# Designing a nanobody against a bacterial GCN5-related N-acetyltransferase

The target was a bacterial GCN5-related N-acetyltransferase: MISSSAEHIRIELETPELLAEKLNAFVSEHWPSGEYDRDAMAFFLSCFETGGDAAQGWYGWYAINIDAAQGARALVGAGGYFGPPDADGIVEIGYSVLPEWQRRGYATEMVNMLVAHALSFDNISKIIAHTSAENIASVNVLTSCGFNAVATFEAKSEGNLRFEYLDRNLG

The starting nanobody, numbered sequentially rather than by an antibody scheme, was: QLQLVESGGGLVQAGGSMRLSCAASGSILGLLMGWHRQAPGKQRELVAAISGDDTYYDDSVKGRFTISRDNTKNTVYLQMNSLKVEDTAVYYCARLAWYDNAPDYWGQGTQVTVSS

Predicted starting complex, target first:
């Protein structure tokens, strides 16, 4: 995975046709897709401008397939965080895989890499993720990566599931 | 599921102040929360967002609006000062998702009307 930067975000906002060259990878005409939109990009850019070096690695990451059997290099998705750990050491992860790359294990690989990246820092106490109960694929990805569903404040309600990564080495 | 309920909207004269509140039905700790607005005939636009200590403001509201949160009350606030007629809109609280694994959550909105 490649950590996004202010330059990547400016390219996506202003000259999206240059993203493929910047990543040295094929970029689908369907990129960006889903929730990664101009509002997300504006927020990330603002955070990079105010956070400097400390912000690097705590927002977006590009998922690049480097398997030569699939062609040279291709952007398969995006994942990452919603910002640096808070005062309690909590970070949330997220992930998206382009439809043409789904069901090939990329989401599982992305989640494992995001967990490993977060665990490389001493100030992380908890890694969380959210999905809906009806998003079976995401539930399976998180469970297979060592996350456990936890009771929400409204545990009797369906819909939103909170997952936590439980590793004794965190604390 | 996470429910968001906005309150604090209403009628205010230009130059006035108003504080919006967004009560969440569950923990907002570690989440990205934000305020959007939609004026009549316009598209919904992001006004302000908060994640941890990081904040974002649209240029049209910088210096006039302040987003904040109270994690013990699971509540996000938008303090709006020096209100202009152009700020008239329905204001929505949201949990913002940047990635497809997480669902979006939106409140039902609260009307803010700024009269001249």
């Amino acid at each position: 995975m490649i950590s996004s930067s202010a330059e990547h975000i400016r390219i996506e906002l202003e000259t999206p046709e240059l993203l493929a060259e910047k990543l040295n990878a094929f970029v689908s005409e369907h990129w960006p897709s889903g929730e990664y939109d101009r509002d997300a990009m504006a927020f990330f850019l603002s955070c990079f401008e105010t956070g400097g070096d400390a912000a690097q690695g705590w927002y977006g990451w590009y998922a690049i397939n480097i398997d030569a059997a699939q062609g040279a290099r291709a952007l398969v998705g995006a994942g990452g965080y919603f910002g640096p750990p808070d005062a309690d050491g909590i970070v949330e992860i997220g992930y998206s895989v382009l439809p043409e790359w789904q069901r090939r294990g990329y989401a599982t690989e992305m989640v494992n890499m995001l967990v490993a990246h977060a665990l490389s820092f001493d100030n992380i106490s908890k890694i969380i993720a959210h999905t809906s109960a009806e998003n079976i694929a995401s539930v399976n990805v998180l469970t297979s990566c060592g996350f456990n569903a936890v009771a929400t404040f409204e545990a009797k309600s369906e819909g939103n599931l909170r997952f936590e990564y439980l590793d004794r080495n965190l604390g | 599921q996470l429910q968001l309920v906005e309150s604090g909207g209403g009628l205010v004269q230009a130059g006035g102040s108003m504080r919006l509140s967004c009560a969440a039905s569950g923990s907002i700790l570690g989440l990205l929360m934000g305020w959007h607005r939609q004026a009549p005939g316009k598209q919904r636009e992001l006004v302000a967002a908060i994640s941890g200590d990081d904040t974002y403001y649209d240029d049209s509201v910088k210096g006039r609006f302040t987003i904040s949160r109270d994690n013990t009350k699971n509540t996000v606030y938008l303090q709006m000062n020096s209100l202009k007629v152009e700020d008239t809109a329905v204001y929505y609280c949201a949990r913002l998702a940047w990635y497809d694994n997480a669902p979006d959550y939106w409140g039902q909105g609260t009307q803010v009307t700024v009269s001249s």

Every structure here was predicted, and every effect on binding was judged by computation rather than measured.

## CDR2 and the target's helix

The first design changed the binder's Ala49 to Ser and Tyr56 to Phe. Both CDR2 residues lay against a target helix, Ala49 on Phe43, and Tyr56 across Ala42, Phe43 and Ser46. The pair ranked far worse than the start, which remained the incumbent. No reliable complex emerged. A hydroxyl beside Phe43 may have been unwelcome, but the two mutations were not separated.

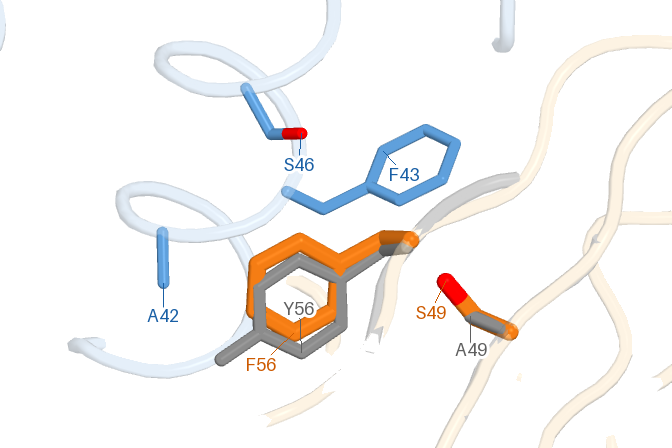
Ala49 to Ser and Tyr56 to Phe, overlaid on the earlier pose, with old side chains gray, new ones orange, and target Ala42, Phe43 and Ser46 blue. Dashes in these pictures mark polar contacts in a single prediction; some don't hold up in repeat predictions, and the text doesn't count them.

## The CDR3 and CDR1 contacts

Next, in CDR3, came Ala97 to Asn. The alanine only grazed the target's Glu35 and Phe82. This design ranked far worse and could not be placed with confidence. Such light contacts explained little, though the loop may have needed a small residue here to keep its shape.

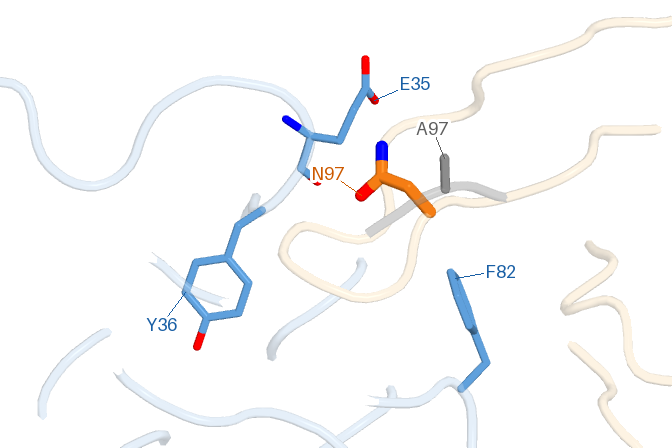
Ala97 to Asn, overlaid on the earlier pose, near target Glu35, Tyr36 and Phe82.

Over in CDR1, Leu29 to Tyr replaced a side chain that rested on the target's Ile90. The ranking hardly moved, so leucine stayed. Tyrosine kept that contact and hydrogen-bonded to target Asp86 and Asp88, while the binder's Trp98 lost its packing against target Phe82. Perhaps the new bonds merely replaced bonds to water.

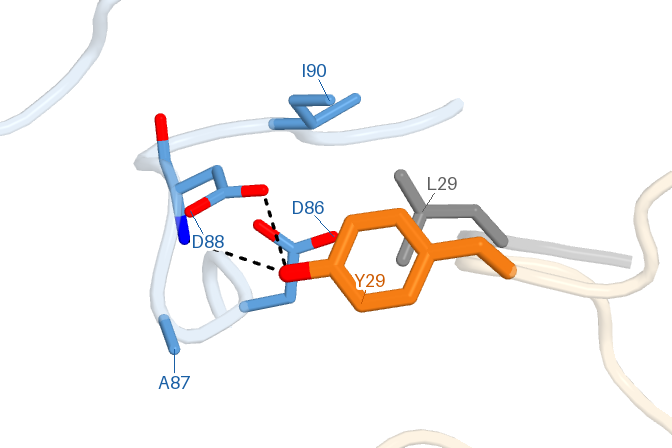
Leu29 to Tyr beside target Asp86, Asp88 and Ile90.

Back in CDR3, the mutation was Trp98 to Pro. Tryptophan spread over the target's Asp39, Ala40, Phe43, Phe44 and Phe82, and its backbone hydrogen-bonded to that of Tyr36. The design ranked about level with the incumbent and was not adopted. Proline kept the backbone bond and contact with Phe44 and Phe82, and the binder's Ala97 settled against Phe82. In this setting, that apparently made up for the missing indole.

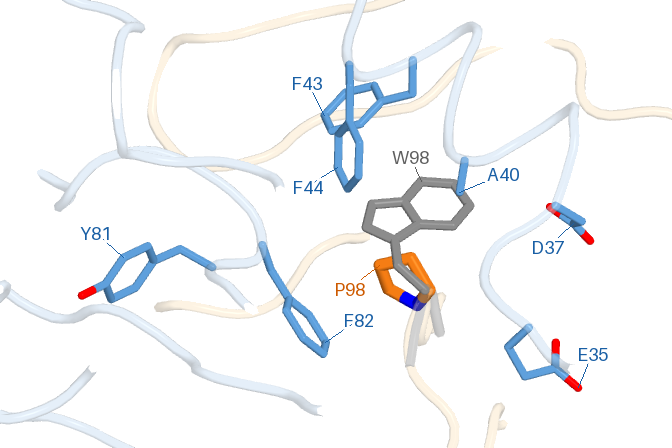
Trp98 to Pro among target Ala40, Phe43, Phe44 and Phe82.

The following design paired Ala49 to Val with Tyr99 to His. Ala49 touched the target's Phe43. Tyr99 lay over target Ala78, Gly79, Gly80, Phe82, Gly94 and Tyr95, hydrogen-bonding to the backbone of Tyr59 and Gly79. Together they ranked far worse, with no trustworthy complex. Glycine-rich strands offer a flat bed for a ring, which histidine may have filled poorly, although crowding by valine could also have been responsible.

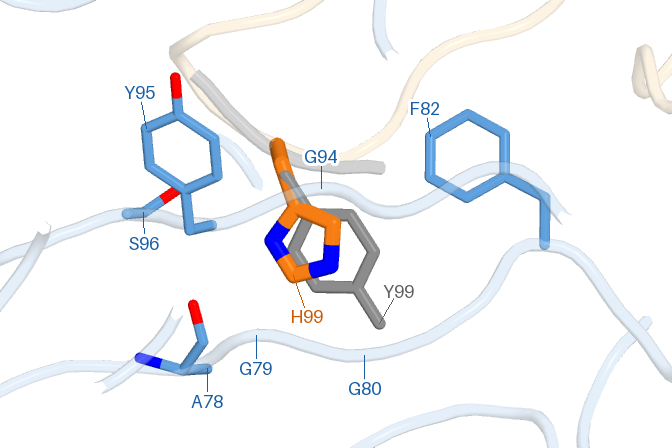
Tyr99 to His with target Ala78, Gly79, Gly80, Gly94 and Tyr95.

Two residues along came Asn101 to Leu. The asparagine sat against the target's Gly94 and Tyr95. Its side chain hydrogen-bonded to the backbone of Tyr95 and His130, and its own backbone bonded to Tyr95 and Thr131. Leucine ranked far worse, leaving the binder's position uncertain. Although similar in size, it lacks an amide, so it probably left polar groups on the target's strands without partners.

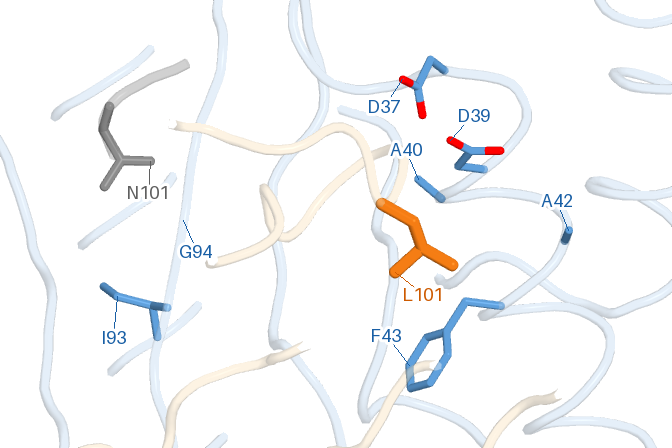
Asn101 to Leu, overlaid on the earlier pose, with target residues including Phe43, Ile93 and Gly94.

At the end of CDR3, Tyr105 to His altered a residue that leaned on the target's Asn160 and hydrogen-bonded to it. This one ranked about the same, and the incumbent stood. Histidine scarcely reached Asn160, suggesting that the original contact had contributed little.

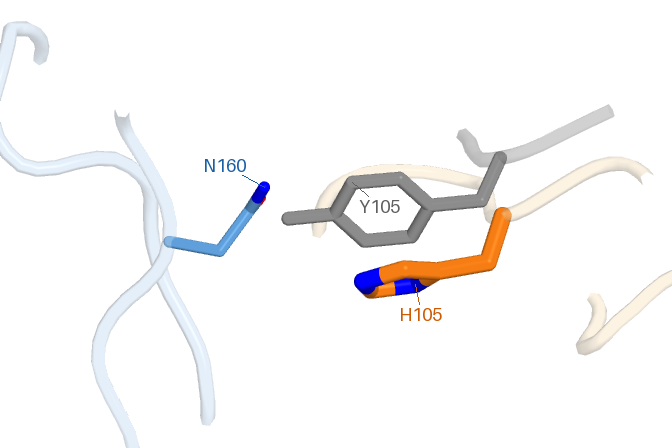
Tyr105 to His beside target Asn160.

Two CDR1 mutations then arrived together, Leu31 to Tyr and Leu32 to Trp. Leu31 brushed the target's Glu92 and His130, while Leu32 nestled against Phe43 and Phe82. The result ranked far worse and gave no dependable arrangement to inspect. Either larger ring might have overfilled the available space.

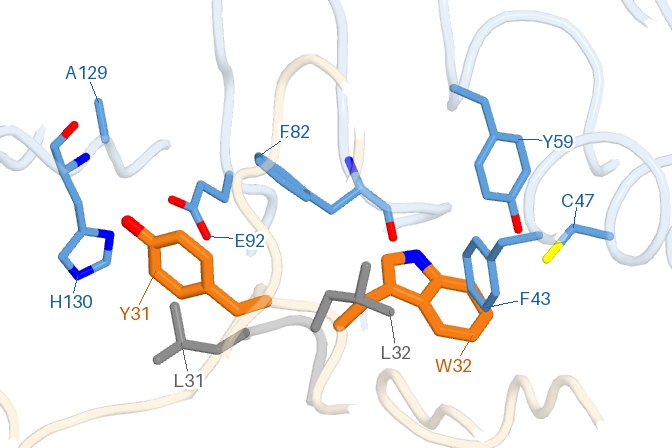
Leu31 to Tyr and Leu32 to Trp, overlaid on the earlier pose, near target Phe43, Phe82, Glu92 and His130.

What about Trp98 to Tyr? Recall that tryptophan bridged the target's helix and Phe82, with a backbone bond to Tyr36. Tyrosine ranked far worse, and its complex was too uncertain to interpret. Since proline had been tolerated in this same incumbent, lost bulk alone was a poor explanation. Tyrosine's shape or hydroxyl may have suited this largely nonpolar pocket badly.

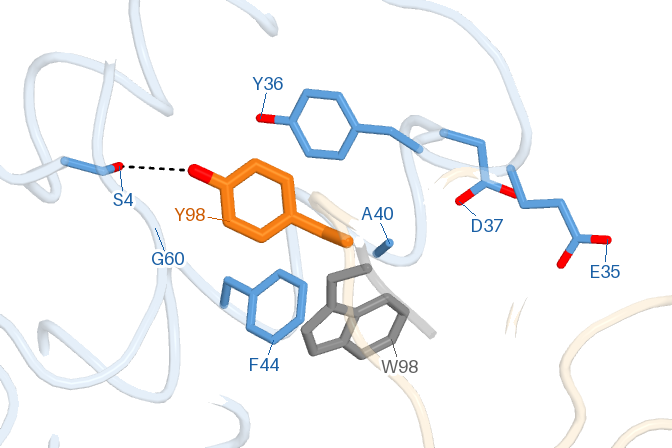
Trp98 to Tyr with target Glu35, Tyr36, Ala40 and Phe44.

## The CDR2 edge

Still on the starting sequence, the next mutation was Asp54 to Ser. The aspartate contacted the target's Cys47 and hydrogen-bonded to Tyr59. Serine ranked better, and this design became the incumbent. It kept the Tyr59 bond but gave up Cys47. Elsewhere, the binder's Ser51 gained packing against target Phe82, and its Tyr99 eased off target Gly80. A neutral hydroxyl plausibly supplied the hydrogen bond without the cost of stripping water from a charge.

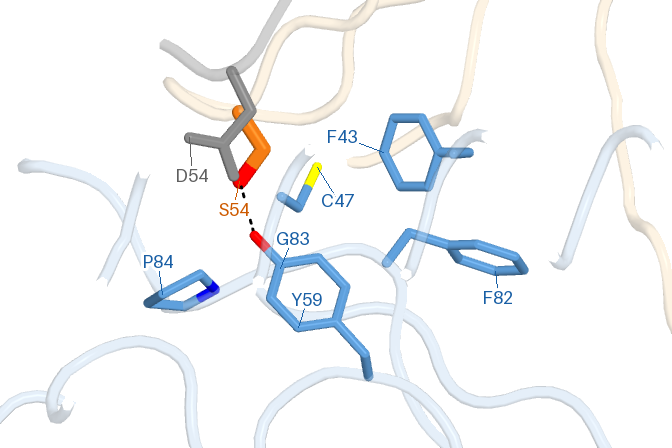
Asp54 to Ser near target Cys47, Tyr59 and Phe82.

Next door, Thr55 to Ile was combined with Tyr56 to Phe. Thr55 skimmed the target's Ser46 and Cys47, and Tyr56 covered Ala42, Phe43 and Ser46. This pair ranked better, and both were carried forward. The contacts were unchanged and offered no clear explanation, though a less polar surface may have suited the helix. Neither mutation could be credited alone, but seeing Phe56 accepted here made Ser49 the likelier problem in the first design.

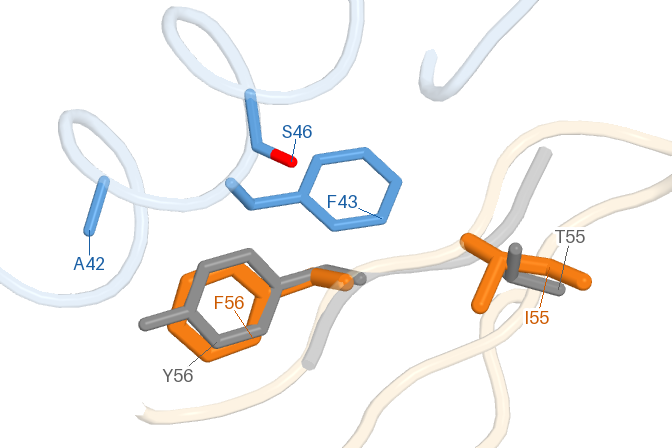
Thr55 to Ile and Tyr56 to Phe along target Ala42, Phe43 and Ser46.

## CDR3 between the helix and the strands

On this new incumbent, Trp98 to Pro came up again. Tryptophan now touched the target's Asp39, Ala40, Phe43 and Phe82, still bonded to the Tyr36 backbone. This time the design ranked far worse. Proline held that bond and contacted Ala40, Phe44 and Phe82, but lost Asp39 and Phe43. Gains elsewhere, including binder Ser54 against target Phe43, did not compensate. Proline had shed the same two contacts harmlessly before, so the cost seemed to depend on the surrounding binder sequence.

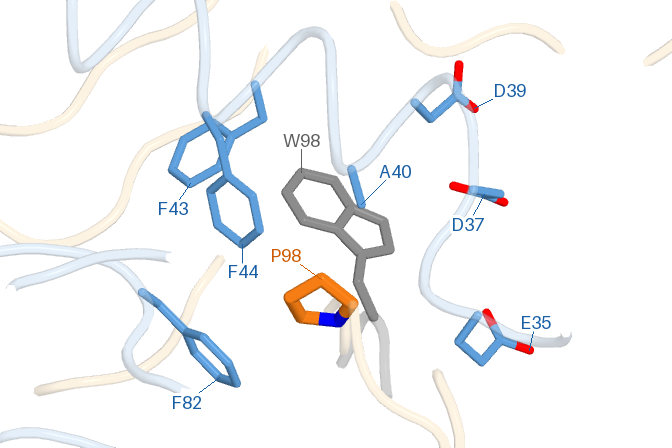
Trp98 to Pro with target Asp39, Ala40, Phe43, Phe44 and Phe82.

Then came Asp104 to Ser, at a position where the binder's carboxylate sat close to that of the target's Glu35. The design ranked better and took over as incumbent. Serine made only glancing contact with Glu35, so the likely benefit was relief of repulsion between two negative charges.

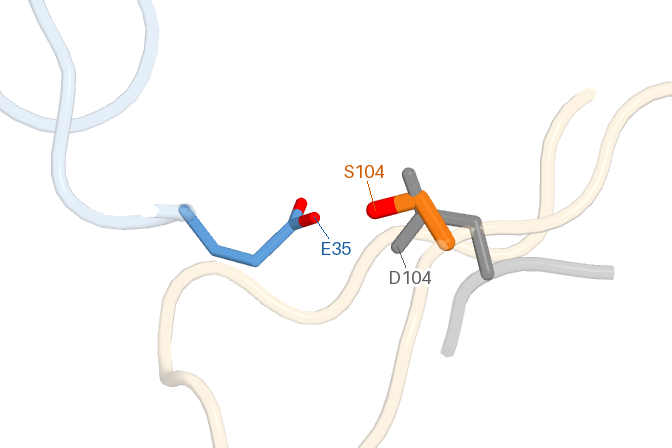
Asp104 to Ser beside target Glu35.

Another design joined Ser51 to Ile, in CDR2, with Tyr99 to His. Ser51 touched the target's Phe82 and hydrogen-bonded to its backbone. Tyr99 covered the target's glycine-rich strands, Phe44 and Phe82, and bonded to the Gly79 backbone. The combination ranked far worse. Isoleucine met Phe43 and Phe82 but forfeited serine's bond. Histidine found a bond to target Ser96 while losing Phe44, Gly80, Phe82 and the Gly79 bond. A salt bridge from binder Arg69 to target Asp86 also disappeared. Both designs carrying His99 fared badly, which cast suspicion on it, but it was never tested alone.

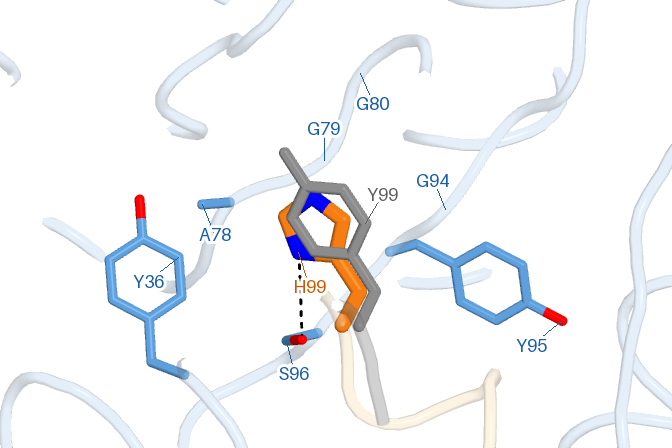
Tyr99 to His among target Ala78, Gly79, Gly94, Tyr95 and Ser96.

With Ser104 in place, Trp98 to Pro returned. Here tryptophan contacted the target's Asp39, Ala40, Phe43, Phe44 and Phe82, alongside its Tyr36 bond. Proline ranked far worse than the incumbent. It again kept the backbone bond and lost Asp39 and Phe43. The binder's Ser51 and Ser54 also lost packing, and its Arg69 salt bridge opened. Perhaps the revised CDR2 relied more on tryptophan to seat it.

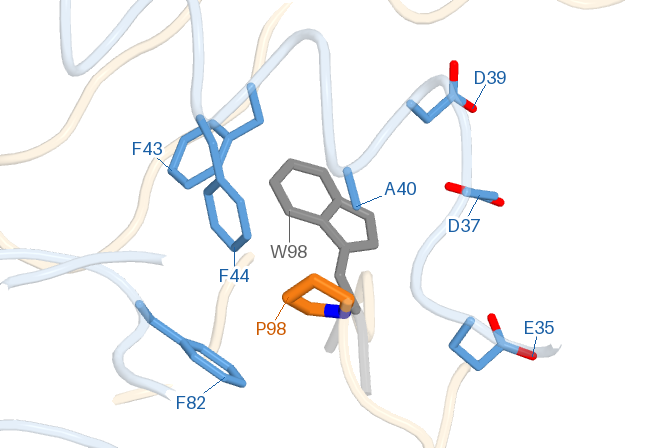
Trp98 to Pro near target Asp39, Phe43, Phe44 and Phe82.

Asp100 to Leu changed a residue whose side chain hydrogen-bonded to the backbone of the target's Glu35, and whose own backbone bonded to Tyr95 and Ser96. This design ranked far worse, leaving the incumbent in place. Leucine lost those bonds and lay instead against target Phe82, Glu92 and Gly94, while the binder's Tyr99 lost its bond to target Gly79. The hydrophobic side chain appeared to have rearranged the loop, disturbing its neighbours too.

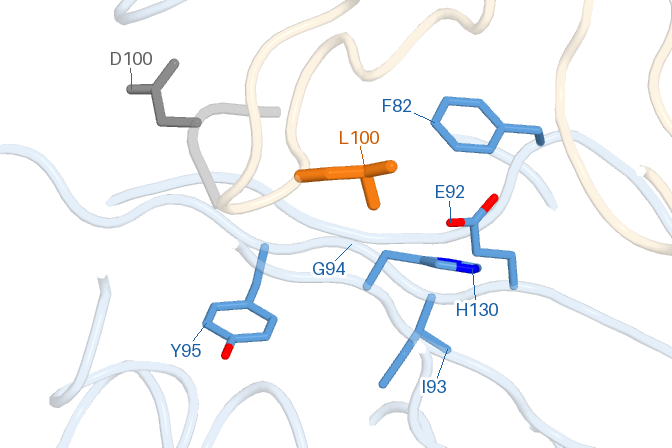
Asp100 to Leu, with the old binder overlaid on the new pose, near target Phe82, Glu92 and Gly94.

## The interface as a whole

The best design carried Asp54 to Ser, Thr55 to Ile, Tyr56 to Phe and Asp104 to Ser. It ranked far better than the start, with a confidently predicted interface.

Its sequence was: QLQLVESGGGLVQAGGSMRLSCAASGSILGLLMGWHRQAPGKQRELVAAISGDSIFYDDSVKGRFTISRDNTKNTVYLQMNSLKVEDTAVYYCARLAWYDNAPSYWGQGTQVTVSS

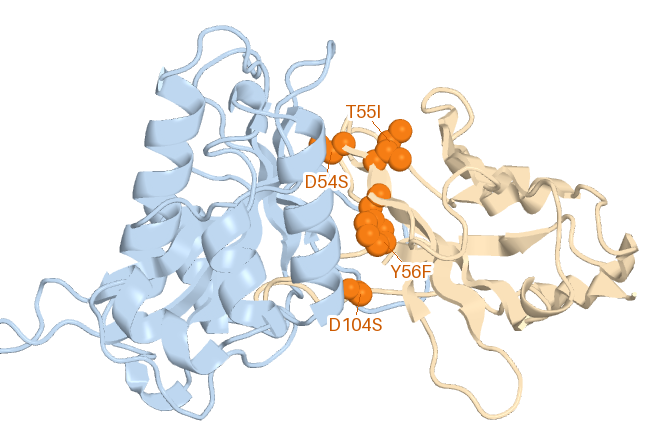
The final complex, with the target pale blue, the binder pale orange and the changed side chains as orange spheres.

So what did this target want? The predictions favored an intact CDR3 core: Trp98 between the target's helix and Phe82, Tyr99 on its glycine-rich strands, and polar Asp100 and Asn101 bonding to its backbone. Around that core, the binder's Leu32 and Ala49 gave compact nonpolar contact with target Phe43. Its Arg95 and Arg69 formed salt bridges with target Glu92 and Asp86, though neither arginine was varied.

The predicted gains came at the edges: a small neutral hydrogen-bonding residue at binder position 54, a hydrophobic pair at 55 and 56, and no negative charge at 104, facing target Glu35. The predictions argued against leucine at 100 or 101, asparagine at 97, tyrosine at 98 and, once CDR2 had changed, proline there too. Less certainly, because the mutations came in pairs, they favored keeping alanine at 49 and serine at 51, and avoiding histidine at 99 and large rings at 31 and 32.